User: What surface does this nanobody cover on its target, the ribonuclease P protein component from Bacillota?

Target: MKKEYRVKKSQEFAEIMNYKKFYTCPSFAIYVKPRKEDHARVGISVGKKMGKAVVRNKIKRQVRMMVQDIYSFEEKFDTIILVRVKYHEENYINNKKLLERLVKKVKI

Starting nanobody: EVQLVESGGGLVQPGRSLTLSCAASGFTSDFFFIGWYRQAPGKQRELVAAIIDDMTYYADSVKGRFTISRDNAKNSIYLQMNSLRPEDTALYYCAARDSDTIEEYWGQGTQVTVSS

Folding the sequences together gives this model.
Amino acid sequence: MKKEYRVKKSQEFAEIMNYKKFYTCPSFAIYVKPRKEDHARVGISVGKKMGKAVVRNKIKRQVRMMVQDIYSFEEKFDTIILVRVKYHEENYINNKKLLERLVKKVKI
Amino acid sequence: EVQLVESGGGLVQPGRSLTLSCAASGFTSDFFFIGWYRQAPGKQRELVAAIIDDMTYYADSVKGRFTISRDNAKNSIYLQMNSLRPEDTALYYCAARDSDTIEEYWGQGTQVTVSS
Repeated sequence: MKKEYRVKKSQEFAEIMNYKKFYTCPSFAIYVKPRKEDHARVGISVGKKMGKAVVRNKIKRQVRMMVQDIYSFEEKFDTIILVRVKYHEENYINNKKLLERLVKKVKI
Repeated sequence: EVQLVESGGGLVQPGRSLTLSCAASGFTSDFFFIGWYRQAPGKQRELVAAIIDDMTYYADSVKGRFTISRDNAKNSIYLQMNSLRPEDTALYYCAARDSDTIEEYWGQGTQVTVSS
């Protein structure tokens, strides 16, 4: 995922999360806010209860791959993706379908 | 059950300092968000400072004056407020959001009044 499509700064995480519009499924929650740039941006958060650093980094890489397939980055919203514990109970293909369905529910 | 209790508020003169504390019971290190909001009379509640994963956030109005910190051994979060101004007068709340359930927890608030 190109650097320009990432939400990296704490201010941007805070702004998106404080918009308080979110959607959930078993493996994910997403926070969304109308985008700031002429393209969509995505941030990913994997909490410490998901595992040690090696495990969390693996999950981040997997979710970045899903985002590359799901997002065109022309969406009208920025997204913070939170990975939930049930992520471990599904394979990659099923988790990607869950995330895609979740993103398609967004109404902004 | 997660409970958040703020303390350290009070009446201070402009230019002085205060430290706010937020003590958590049932608190875990697995909140993806924990931080401080404030609400002045007749204003909307605003986020002042937060720890989001491993990042820190500060509102533009407090950058360079306020510092958020966490002490996991004491299950406590702190807001060091320096160079206080009358416009910092507000009810200050500690808040947290769980990384998995997305549940939001709030303290009762502690009043900060900056006045001559």

Reply: It covers a helix, neighboring strands and their loops, where hydrophobic side chains lie among positively charged ones. All structures and binding effects here are computed, and only experiments could confirm them. Numbering is sequential along each chain, without an antibody scheme.

User: What happens with binder isoleucine 52 to methionine plus aspartate 100 to arginine?

Reply: Ile52, in the CDR2 loop, touches target Phe13 and Ala14; Asp100, in CDR3, hydrogen-bonds with target Arg84 and Val85. The candidate ranks lower than the start. Met52 adds target Ser10, while Arg100 keeps only the backbone bond to Arg84. Charge repulsion may contribute, but neither replacement is isolated.

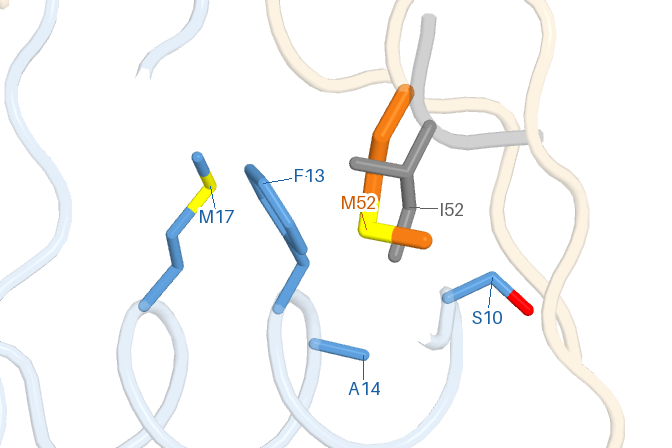
Isoleucine 52 to methionine, with the old side chain gray, the new orange, and target Ser10, Phe13, Ala14 and Met17 blue. Here and below, any dashes link polar atoms that lie close in one sampled model; a bond that most other predictions lack is treated as absent in the text.

User: And phenylalanine 33 to tyrosine with serine 99 to tyrosine?

Reply: In CDR1, Phe33 rests on target Met17; CDR3's Ser99 grazes target Gly47, Lys49 and Val83. This pair also ranks lower. Tyr99 hydrogen-bonds to target Ser45, but Tyr33 leaves Met17 and binder Asp98 loses its salt bridge to Lys49, possibly outweighing that gain.

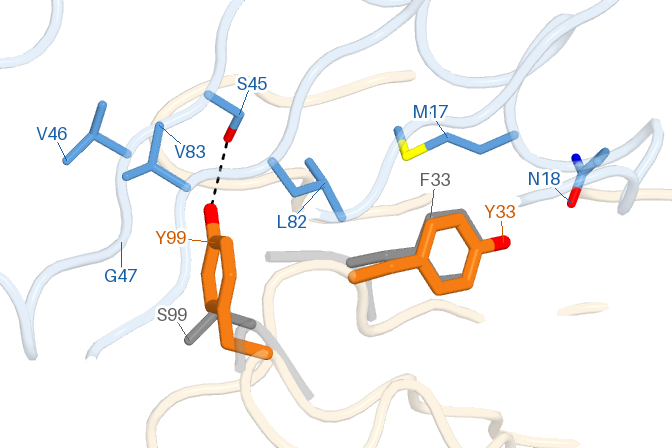
Phenylalanine 33 to tyrosine and serine 99 to tyrosine, with target Met17, Asn18, Ser45 and Gly47.

User: What about serine 99 to valine alone?

Reply: Ser99 makes only those glancing contacts, yet the replacement is predicted to weaken binding greatly. No reliable bound arrangement emerges, so contacts cannot explain it.

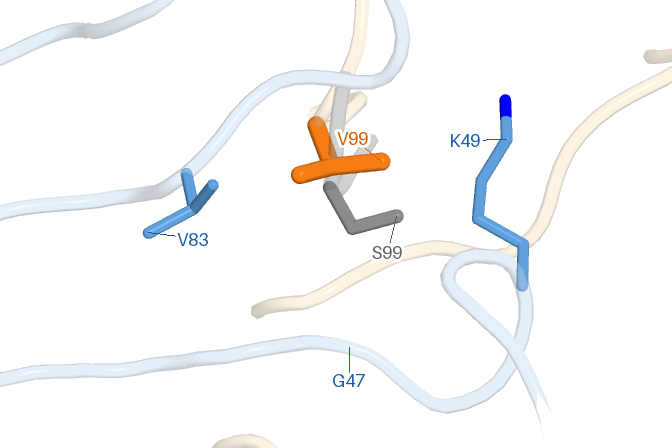
Serine 99 to valine, near target Gly47, Lys49 and Val83.

User: How does aspartate 53 to histidine fare?

Reply: Asp53, in CDR2, hydrogen-bonds to target Ser45. The candidate ranks about level with the start, which stays. His53 keeps the bond and adds contact with target Val46 and Gly47, perhaps offset by losses elsewhere at target Met17 and Lys49.

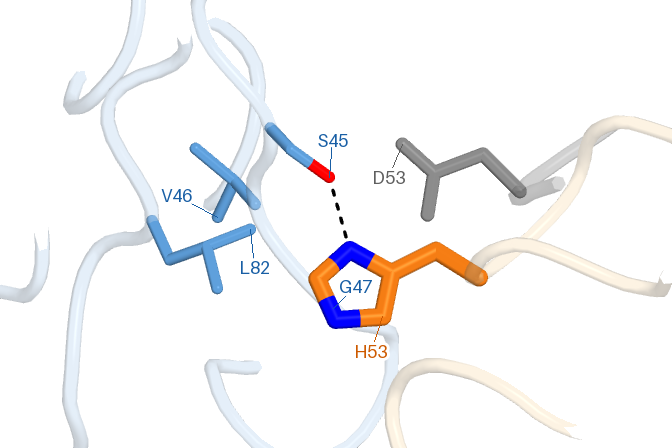
Aspartate 53 to histidine, beside target Ser45, Val46 and Gly47.

User: And aspartate 100 to glutamate with glutamate 103 to lysine?

Reply: Asp100 engages target Arg84 and Val85, while Glu103, also in CDR3, has no lasting partner. The pair ranks higher and becomes the best design so far. Glu100 keeps both hydrogen bonds, Lys103 finds no steady partner, and some contacts elsewhere disappear. The contacts do not explain the gain, and neither replacement can be credited alone.

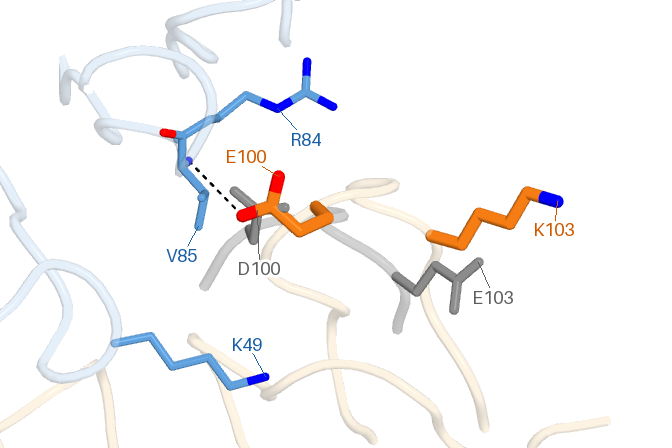
Aspartate 100 to glutamate and glutamate 103 to lysine, with target Lys49, Arg84 and Val85.

User: What does glutamate 104 to arginine do?

Reply: CDR3's Glu104 forms a salt bridge with target Lys20. The calculation strongly disfavors the replacement and gives no dependable complex. Reversing the charge probably turns attraction into repulsion.

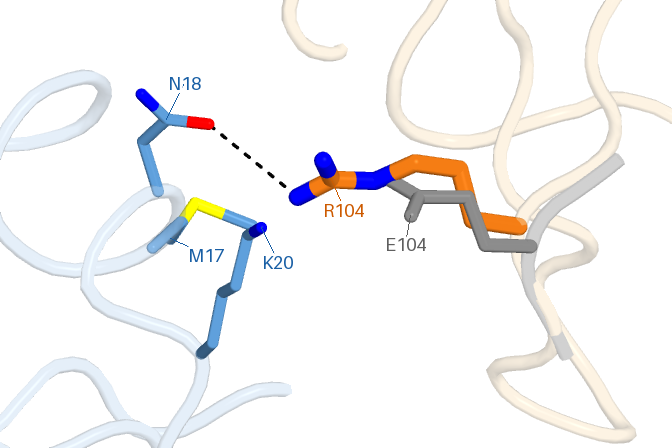
Glutamate 104 to arginine, near target Met17, Asn18 and Lys20.

User: And lysine 103 to glycine?

Reply: Lys103 has no persistent target contact. The replacement is expected to reduce affinity. Gly103 has none either, although binder Ser99 and Glu100 gain interactions with target Lys49. Glycine may make the loop more flexible and costlier to order on binding.

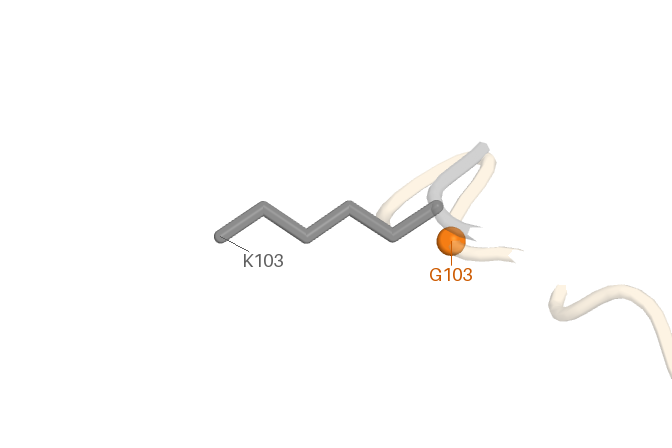
Lysine 103 to glycine, with no target residue close enough to show.

User: What about aspartate 53 to asparagine?

Reply: Asp53 still hydrogen-bonds to target Ser45. This candidate ranks far higher and is carried forward. Asn53 preserves the bond and settles against target Gly47, while binder Met55 reaches target Lys9; binder Glu100 lets go of target Val85. A neutral amide probably costs less to bury than a charged carboxylate of similar shape.

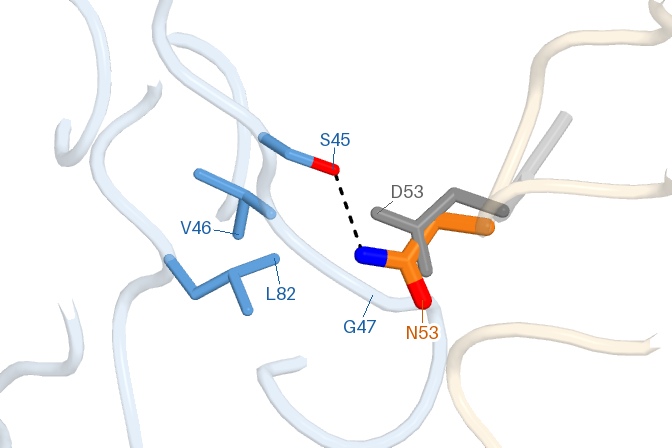
Aspartate 53 to asparagine, beside target Ser45, Val46 and Gly47.

User: Then asparagine 53 to methionine?

Reply: Asn53 bonds to target Ser45 and touches Gly47. Methionine is predicted to weaken binding sharply. It lies against target Phe13 and Ser45 without the hydrogen bond, suggesting that nonpolar contact is a poor substitute here.

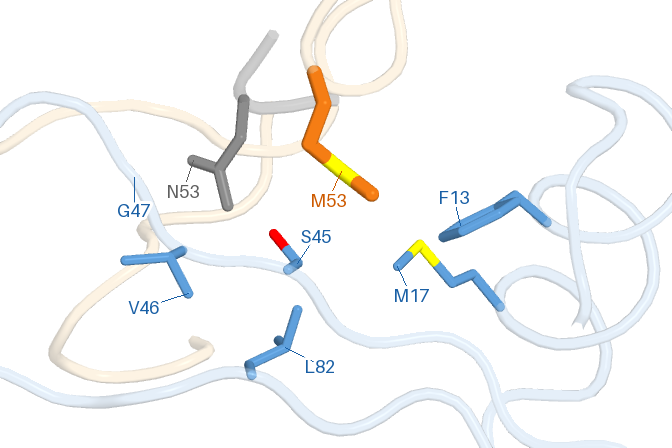
Asparagine 53 to methionine, with target Phe13, Ser45 and Gly47.

User: How about arginine 97 to phenylalanine?

Reply: Arg97, in CDR3, hydrogen-bonds to the backbone of target Met17 and leans on target Lys20 despite their like charges. The candidate ranks far lower. Phe97 touches target Met17 and Tyr31 but cannot donate that bond, which apparently matters more than relieving repulsion.

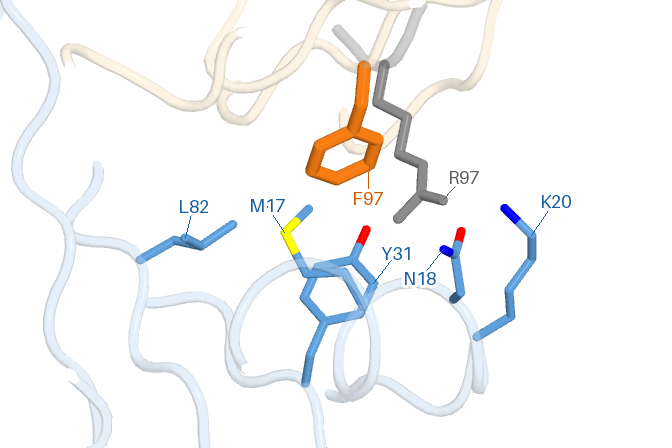
Arginine 97 to phenylalanine, among target Met17, Lys20 and Tyr31.

User: And phenylalanine 33 to arginine?

Reply: Phe33 now only brushes target Met17. The replacement is expected to reduce affinity greatly, and the binder's placement becomes uncertain. The ring may support the binder's own loops, or a positive charge may be poorly accommodated there.

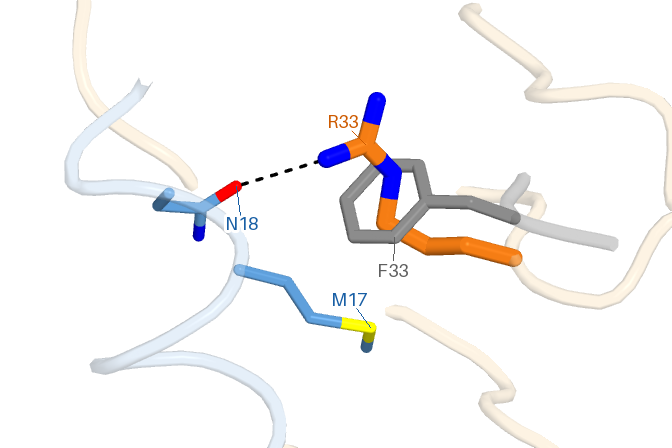
Phenylalanine 33 to arginine, near target Met17 and Asn18.

User: What happens with isoleucine 102 to methionine?

Reply: CDR3's Ile102 sits on target strand residues Phe22, Thr24 and Ala29. The replacement is predicted to strengthen binding and joins the best design so far. Met102 trades Thr24 for target Tyr31, and binder Ser99 gains a backbone hydrogen bond to target Arg84. A flexible, unbranched chain may fit this aromatic patch better.

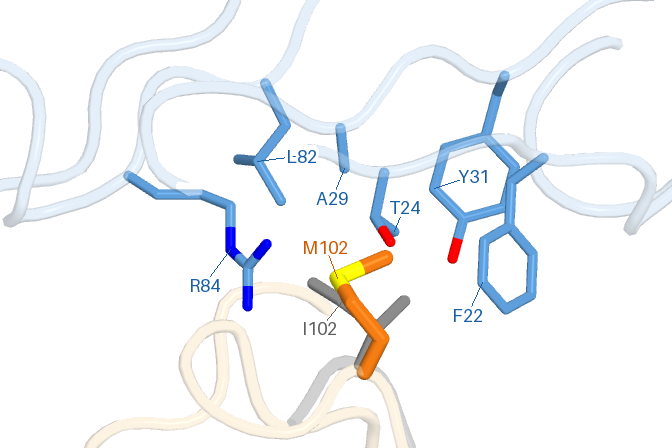
Isoleucine 102 to methionine, with target Phe22, Thr24, Ala29 and Tyr31.

User: And asparagine 53 to phenylalanine?

Reply: Asn53 bonds to target Ser45 and contacts Val46 and Gly47. The calculation disfavors this candidate. Phe53 covers target Ser45, Gly47 and Leu82 but, like methionine, lacks the hydrogen bond, a likely part of the cost.

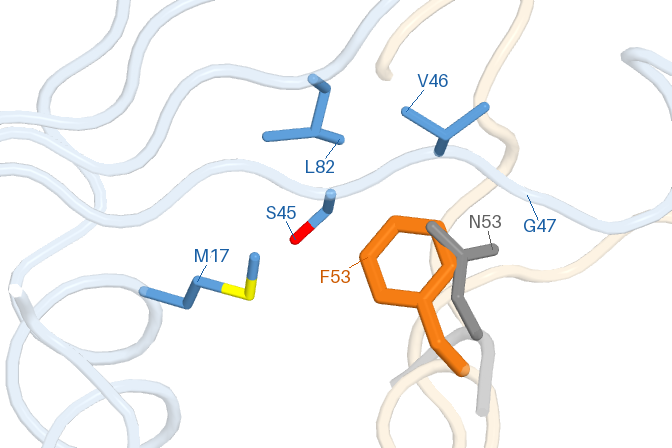
Asparagine 53 to phenylalanine, beside target Ser45, Gly47 and Leu82.

User: What about phenylalanine 32 to tryptophan?

Reply: Phe32, in CDR1, nestles against target Met17, Tyr31 and Leu82. The candidate ranks much lower. Trp32 keeps those partners, but hydrogen bonds from binder Arg97 to target Tyr31 and binder Ser99 to target Arg84 give way to other polar contacts. The larger ring may crowd the site and shift CDR3.

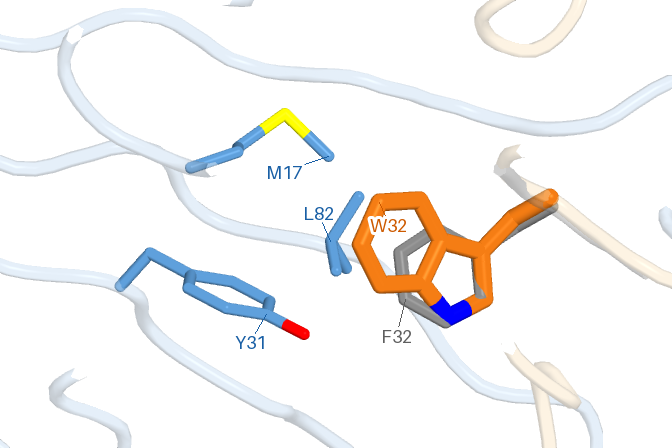
Phenylalanine 32 to tryptophan, among target Met17, Tyr31 and Leu82.

User: And arginine 97 to leucine with methionine 102 to tryptophan?

Reply: Arg97 now bonds to target Met17 and Tyr31, and Met102 touches target Phe22, Ala29 and Tyr31. The pair is strongly disfavored by the calculation. Trp102 adds target Thr24, while Leu97 merely skims Tyr31. Losing arginine's bonds is a plausible cause, as with Phe97, though tryptophan's share is unknown.

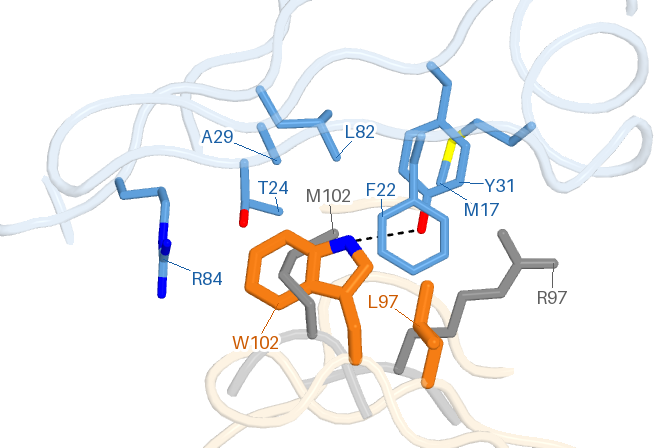
Arginine 97 to leucine and methionine 102 to tryptophan, with target Met17, Phe22, Thr24 and Tyr31.

User: How does phenylalanine 31 to leucine fare?

Reply: CDR1's Phe31 has no regular target partner. Predicted binding is essentially unchanged, so phenylalanine stays. Leu31 has no partner either, suggesting that this position contributes little directly.

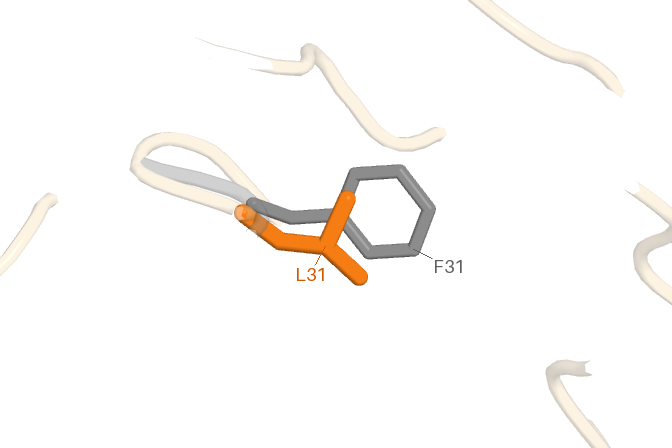
Phenylalanine 31 to leucine, with no target residue near enough to draw.

User: And asparagine 53 to histidine?

Reply: Asn53 holds target Ser45 by a hydrogen bond and touches Val46 and Gly47. Histidine ranks lower. It retains those contacts and even bonds to Gly47's backbone, so hydrogen bonding alone does not explain the preference. Its bulk may offset the benefit of neutrality, consistent with its earlier tie with aspartate.

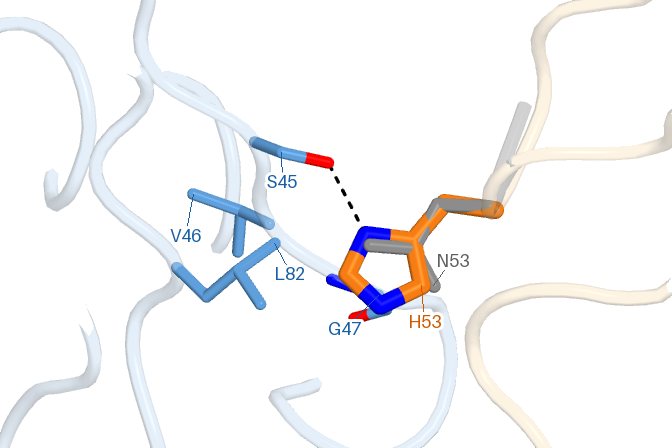
Asparagine 53 to histidine, beside target Ser45, Val46 and Gly47.

User: Which design is best overall?

Reply: It combines aspartate 53 to asparagine, aspartate 100 to glutamate, isoleucine 102 to methionine and glutamate 103 to lysine. It ranks far higher than the start, with a confidently predicted interface.

Final nanobody: EVQLVESGGGLVQPGRSLTLSCAASGFTSDFFFIGWYRQAPGKQRELVAAIINDMTYYADSVKGRFTISRDNAKNSIYLQMNSLRPEDTALYYCAARDSETMKEYWGQGTQVTVSS

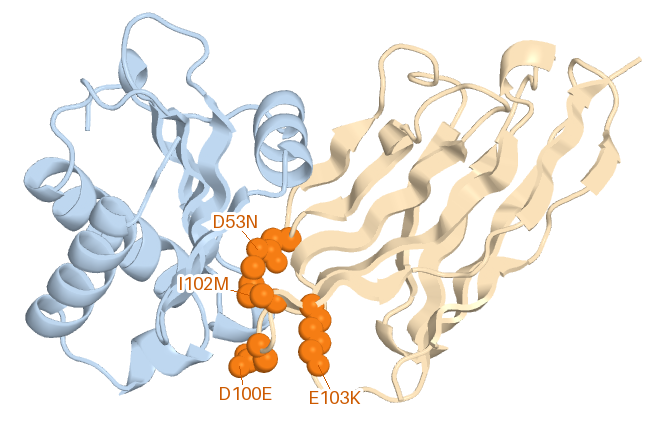
The final complex, with the target pale blue, the binder pale orange and side chains that differ from the start as orange spheres.

User: What does this target want from a binder?

Reply: The predictions favor a compact, neutral hydrogen-bonding side chain at binder position 53, facing target Ser45. On the hydrophobic surface around target Tyr31, they favor phenylalanine at 32 and flexible methionine at 102. They also favor binder Arg97 for its bonds to target Met17 and Tyr31, and binder Glu104 opposite target Lys20. Binder Ile52, Met55 and Tyr57 cover the target helix, while the backbone at binder 99 and 100 holds target Arg84. Binder Glu100 and Lys103 are favored as a pair.

In the binder, the predictions argue against bulky or nonpolar residues at 53, tryptophan at 32, hydrophobic replacements at 97 and arginine at 104. They also disfavor arginine at 33, valine at 99 and glycine at 103, so even positions with little target contact deserve care.